# Side-chain edits to a minibinder against a Rhodobacterales protein

The target is a putative transmembrane protein from Rhodobacterales, and the sequence used here may represent only one of its domains. Its binding site is largely helical, with a hydrophobic core bordered by polar side chains and loops. The binder is a 68-residue miniprotein with three helices.

Target sequence: MDLWSWRMRGGANDEIIAKYTEATERAAQGEFDSWADEPIGRLALIILLDQFPRTVWAGTAKAYAQDPKALHLCLEGLENGHFDALENVWFKSVFKLPMEHCECPNHLANLDRVIAIADQIKEDAPDNLKDVYEFAAGQPRKHRAVIAQFGRHSHRNEVLGRISTPAELDYISKGIFPHEVELKI

Starting binder: RRRLTLEDLQDLVDVYEESLRSGSGVSPSEAARRIREILDRSEEFSEEDLIYRIIARLLLFIFLFIPF

Predicted structure:
Amino acid sequence: MDLWSWRMRGGANDEIIAKYTEATERAAQGEFDSWADEPIGRLALIILLDQFPRTVWAGTAKAYAQDPKALHLCLEGLENGHFDALENVWFKSVFKLPMEHCECPNHLANLDRVIAIADQIKEDAPDNLKDVYEFAAGQPRKHRAVIAQFGRHSHRNEVLGRISTPAELDYISKGIFPHEVELKI
Amino acid sequence: RRRLTLEDLQDLVDVYEESLRSGSGVSPSEAARRIREILDRSEEFSEEDLIYRIIARLLLFIFLFIPF
């Protein structure tokens, strides 16, 4: 099974749940907050607050509960030099994800900013990887379109106990499934 | 067993990124196998090891298409 097929069949999810549920709970409790003192530690903490909860607590409101904290860490890291200190563009691509994900009051402004960041990451990427990071820069644009239209990530409505509007129901029923074509893996 | 270093992590990212490049000699399955082997050989947790292992685990996940 190739890496893409393994991911789509939930292989990465099982491993994260088996090995990282306790760390994800501890991060949510603030036990790793000092990791944010260094750029690479901040990145790991963002992952534990933004990425792993979506797997560990999939299908519940807890999947999104740490998004504001992950966003704060991200925005602080953009201002204090931690983002810029990350040498690898892949690290930067992960670091910025809370700006795409957090349904916070300034979500559209954060999406405009993160689109610019994603475009810069593509420009900074090695030449042979620019197509990879150009495809990646399409993702915050897709998220922005949803937020501009509905003010929220409508796919979360059921899990969050939110009543969808008729327009949102139509969008949800007709949305392209998450396995959109990626760059060849 | 040995500790993961930042250099090890950067090497793992390079393997992952190469597996995404069209015409590469590294398949995604081979990249995933190499990442898992390095993670399995590394020491159990200190806080620094946990930091690097968390980042490396995400390489085995589709980070660009996070479920919303």

All structures and outcomes below are computed by a structural model and have not been verified by experiment.

Initially, binder helix 3 lies along target Y20, W35, I40, A44, I47, F52 and W90. Helix 1 covers target N88, W90, F91 and the stretch from N128 to Y133, while the binder's C-terminal tail reaches target H143 and H155. Each candidate is made from, and compared with, the best design so far, called the incumbent.

## Helix 1 and its neighbours

L20D, near the end of helix 1, is predicted to impair binding severely. Binder L20 rests against target V132 and I185, whereas the aspartate candidate cannot be placed reliably on the target. A carboxylate beside these aliphatic side chains probably sheds water without finding a polar partner.

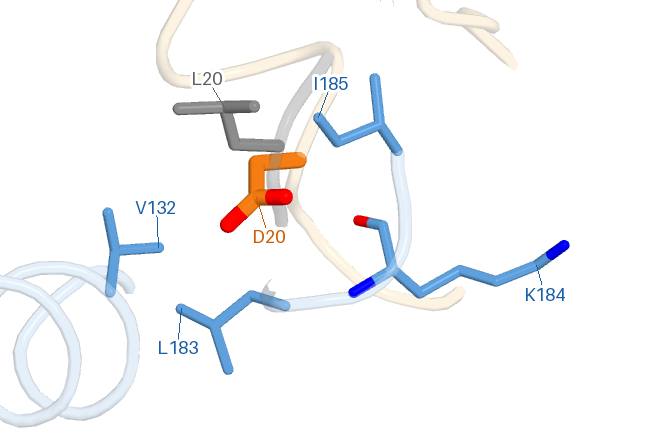
L20D overlaid on the earlier pose near target V132, L183 and I185, with the old side chain gray, the new one orange and target residues blue. The close-ups each come from a single predicted structure, whose polar contacts are dashed; the description keeps to bonds found in a majority of the models.

With E17I+P28I, predicted affinity is essentially unchanged, and the incumbent stays. In helix 1, binder E17 touches target L129 and hydrogen-bonds to Y133; isoleucine gives up that bond for nonpolar contact with target W90, L129 and V132. Position 28, in helix 2, moves from target I185 to L3. Binder D14 also gains a hydrogen bond to target N88, so gains and losses may cancel.

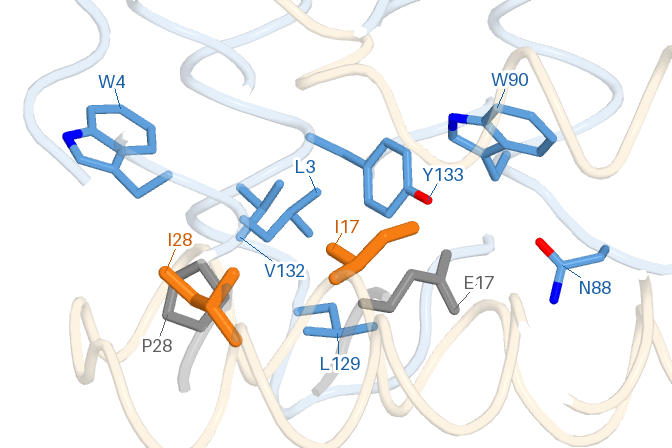
E17I+P28I with target L3, W90, L129, V132 and Y133.

P28R+P67A ranks level with the incumbent and is not retained. The arginine in helix 2 leaves target I185 and only grazes W4, E182 and L183. In the tail, proline and alanine both brush target R54, with alanine also approaching H101. Neither proline appears essential at this stage.

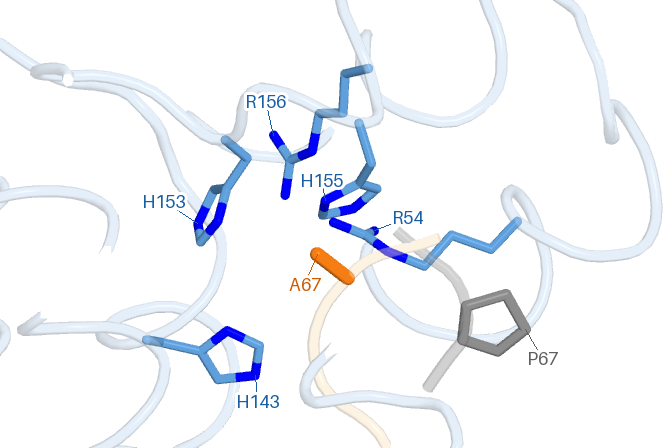
P67A with target R54, H143 and H155, the old binder superposed on the new pose.

## Helix 3 and the tail

The modelled interaction gets much weaker with D14R+I54W. Binder D14, in helix 1, has only marginal contact with target N88, but I54 in helix 3 is surrounded by target Y20, W35, A44, I47, L48 and F52. The candidate has no dependable bound arrangement. An indole may be too large for so enclosed a pocket, although the charge reversal at position 14 could contribute.

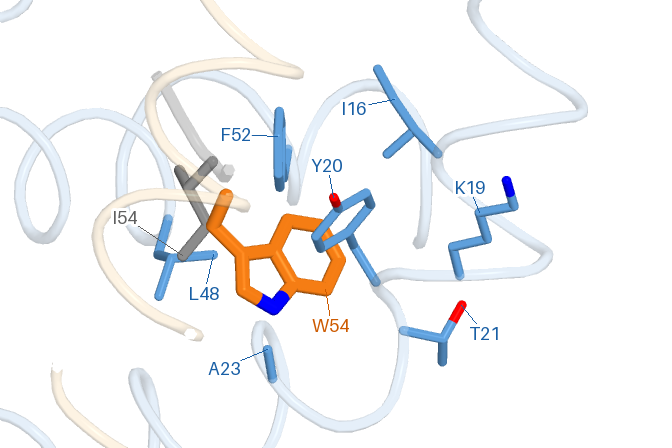
I54W overlaid on the earlier pose near target Y20, L48 and F52.

R21G+L59F lowers predicted affinity. Binder R21, in the loop after helix 1, lies against target N128, which glycine scarcely reaches. In helix 3, F59 keeps the leucine's contact with target W90 and adds F91 and a backbone hydrogen bond to R7. Helix 1, however, loses some contact with target W90 and F91, along with its hydrogen bond to Y133. Either added bulk or a more flexible loop might unsettle it.

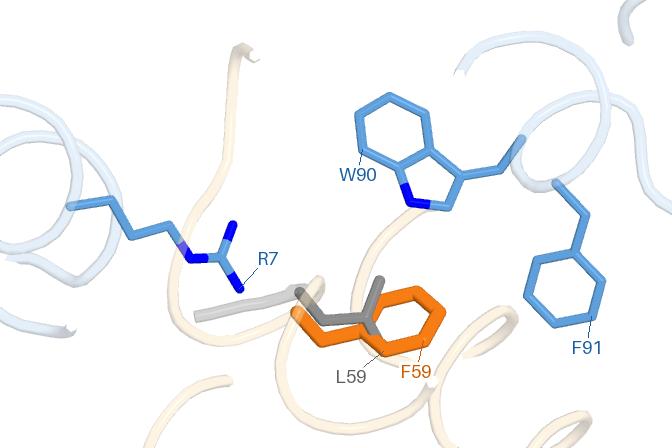
L59F with target R7, W90 and F91.

L64N, at the end of helix 3, is predicted to improve binding and becomes the incumbent. The leucine has no persistent target contact, and the asparagine only skims target Q139 and P178. The clearer changes are in the tail, where binder F65 meets target P178 and the backbone of P67 hydrogen-bonds to target Q51. Asparagine often suits helix ends, so it may help the tail settle.

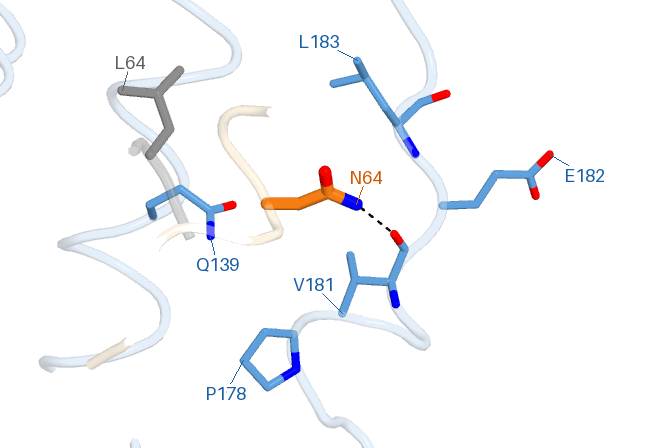
L64N with target Q139, P178 and L183, the old binder superposed on the new pose.

L58F+F61Q, both in helix 3, ranks higher than the incumbent and is carried forward with L64N. Binder F58 retains the leucine's contacts with target I47, Q51, W90 and V94 and extends to F52, plausibly filling this aromatic-lined pocket more completely. Binder Q61 gives up the phenylalanine's contact with target A12, keeps I16 and hydrogen-bonds to T55. The tail's F65 loses target P178. Neither edit is tested alone, so the credit belongs to the pair.

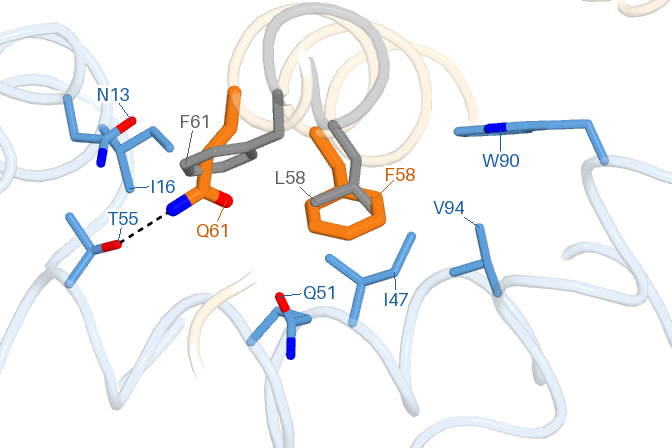
L58F+F61Q with target I16, I47, Q51, T55, W90 and V94.

## The periphery of the interface

Predicted affinity falls sharply with S19N, in helix 1. Neither serine nor asparagine makes lasting contact with the target, although binder L6, at the other end of the helix, loses target I40. The contacts do not explain a drop this large; an effect on the binder's own fold is one possibility.

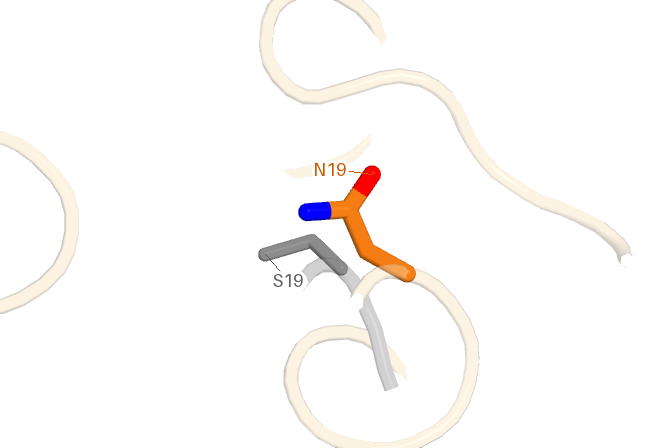
S19N, with no target residue close enough to be drawn.

P67F, in the tail, ranks far lower than the incumbent. Binder P67 now sits against target Q51 and R54, with its backbone hydrogen-bonded to Q51. Phenylalanine goes to target W4 instead, and the binder shifts, losing the L6 contact with target I40 and the E17 bond to target Y133. Since alanine was tolerated here in an earlier paired edit, the ring's bulk is a likelier cause than the loss of proline itself.

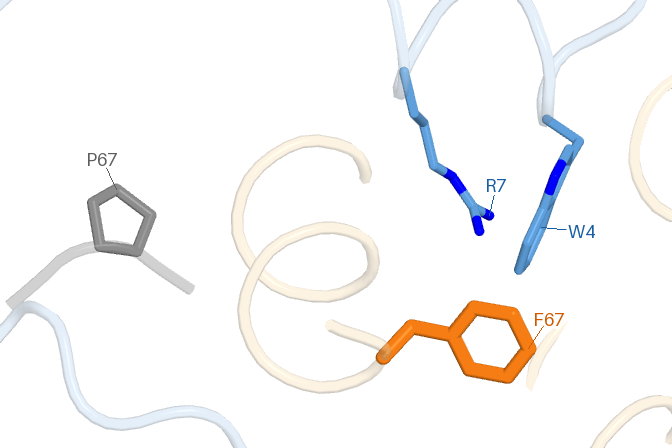
P67F with target W4 and R7, the old binder superposed on the new pose.

L50F, early in helix 3, leaves the modelled interaction about as strong as before and is not kept. The leucine touches target W35, while phenylalanine also reaches Y20 and A23, and binder E47 gains contact with target W35. This edge evidently has room for a ring, but the wider contact brings no predicted advantage.

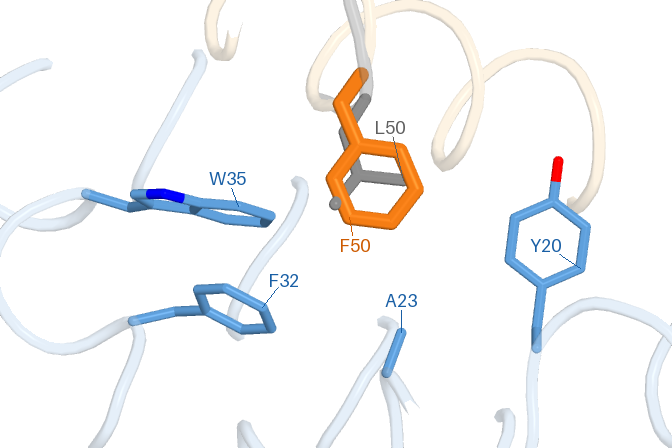
L50F with target Y20, A23, F32 and W35.

## Around target W90

V13A+F58S is predicted to impair binding heavily. In helix 1, alanine loses the valine's contact with target W90 and touches F91 instead. In helix 3, serine keeps only target I47 from the pocket it shares with Q51, F52, W90 and V94. Binder I55 also leaves target W90. Emptying that pocket is a likely cause, though both edits remove nonpolar surface and their effects cannot be separated.

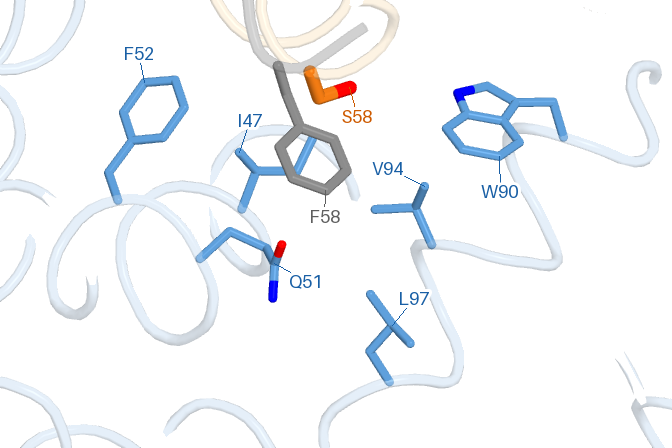
F58S with target I47, Q51, F52, W90 and V94.

Y16K, in helix 1, makes little difference to the ranking, and the incumbent stands. Binder Y16 leans on target W90, whereas lysine finds no regular partner. Binder I55 also loses target W90, while V13 picks up target N88 and F91. The tyrosine's contact seems dispensable, perhaps because other binder residues still cover the tryptophan.

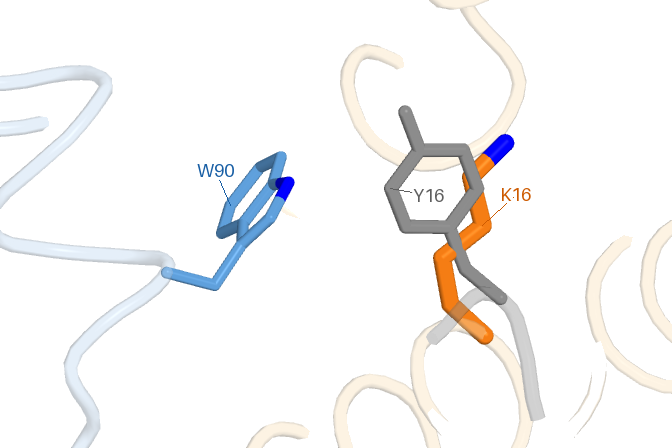
Y16K with target W90.

## Polar positions

The modelled interaction weakens with E17D+R57D. In helix 1, the shorter D17 keeps target L129 but loses the hydrogen bond to Y133. In helix 3, R57 forms a salt bridge with target E15 and lies along I16, Y20 and F52. Aspartate instead pairs with target K19 and hydrogen-bonds to Y20, giving up the other contacts. The new salt bridge apparently cannot make up for the reach lost across the two edits.

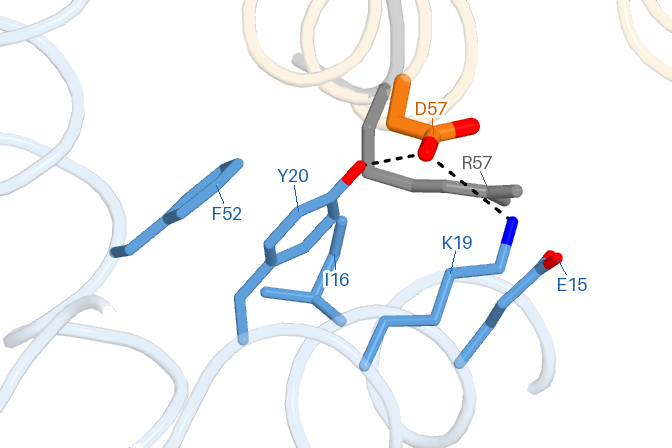
R57D with target E15, I16, K19, Y20 and F52.

N64R, at the end of helix 3, causes a large fall in predicted affinity. In the incumbent, N64 has only glancing contacts, now with target W6, R7, A12, N13 and L183. Arginine brushes target D2 and S5, and the binder is displaced, losing its hold on target I40 through L6 and on target Y133 through E17. Asparagine outranks both leucine and arginine here, suggesting that a compact polar side chain suits the junction with the tail.

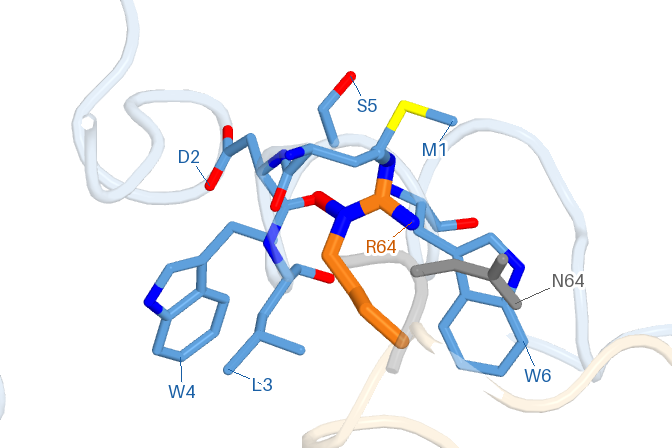
N64R with target D2, W4, S5 and W6, the old binder superposed on the new pose.

Q10N, in helix 1, ranks lower than the incumbent. Both amides hydrogen-bond to target N88, but only glutamine also nestles against it. The extra methylene may provide a closer fit, and glutamine is generally better suited to the middle of a helix.

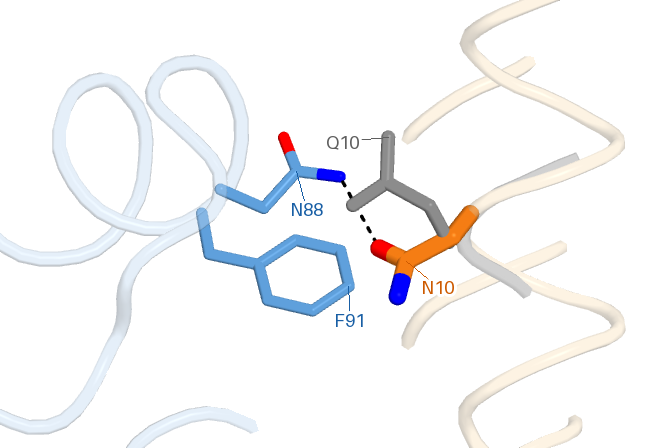
Q10N with target N88 and F91.

## Aliphatic contacts on helices 1 and 3

L20F, in helix 1, is predicted to impair binding. Leucine contacts target V132 in the incumbent, whereas phenylalanine lies against L183 and I185 instead. With aspartate also disfavored, the position seems to need both nonpolar character and a shape that fits beside target V132.

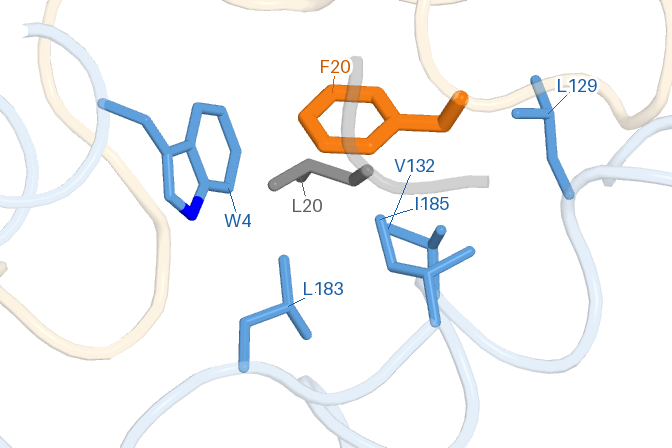
L20F with target V132, L183 and I185.

Predicted affinity drops with I51M+I66A. In helix 3, methionine preserves the isoleucine's contacts with target W35, G41 and A44 but loses I40, and nearby binder I54 loses target A44. In the tail, alanine no longer reaches target H179 as I66 does. Either a looser fit in the groove or a less anchored tail could account for the result.

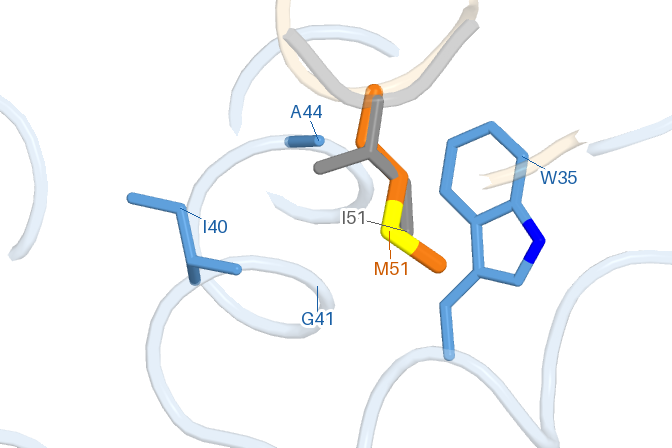
I51M with target W35, I40, G41 and A44.

## What the target wants from a binder

The best design is L58F+F61Q+L64N, which ranks far higher than the starting binder and has a confidently modelled interface.

Final binder: RRRLTLEDLQDLVDVYEESLRSGSGVSPSEAARRIREILDRSEEFSEEDLIYRIIARFLLQIFNFIPF

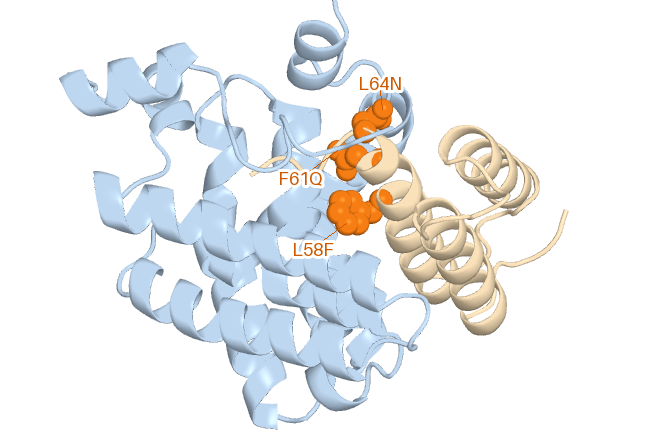
The whole final complex, with the target pale blue, the binder pale orange and the side chains that differ from the start as orange spheres.

The predictions favor a hydrophobic face on helix 3. Binder I51, I54 and I55 supply branched side chains to the groove around target W35, I40, A44 and I47, and F58 occupies the pocket beside target F52, W90 and V94. At the rim, they favor long polar side chains, with binder R57 pairing with target E15 and Q61 bonding to target T55. The evidence for these positions comes from contacts and paired edits.

On helix 1, the predictions favor glutamine at position 10 against target N88, serine at 19, and leucine at 20 against target V132. Binder V13 covers target W90, and E17 bonds to target Y133, although that bond can be traded for other contacts. At the C-terminal end, they favor asparagine at 64 and a compact residue at 67 beside target Q51 and R54. In the final model, binder F68 lies among target H101, H143, H153 and H155.

The predictions argue against aspartate or phenylalanine at binder position 20, asparagine at 10 or 19, arginine at 64 and phenylalanine at 67. Tryptophan at 54, serine at 58 and aspartate at 57 are also suspect, though each appears only alongside another edit. Positions 16, 28 and 50 look more permissive, and added contact alone, as at 50, need not raise predicted affinity.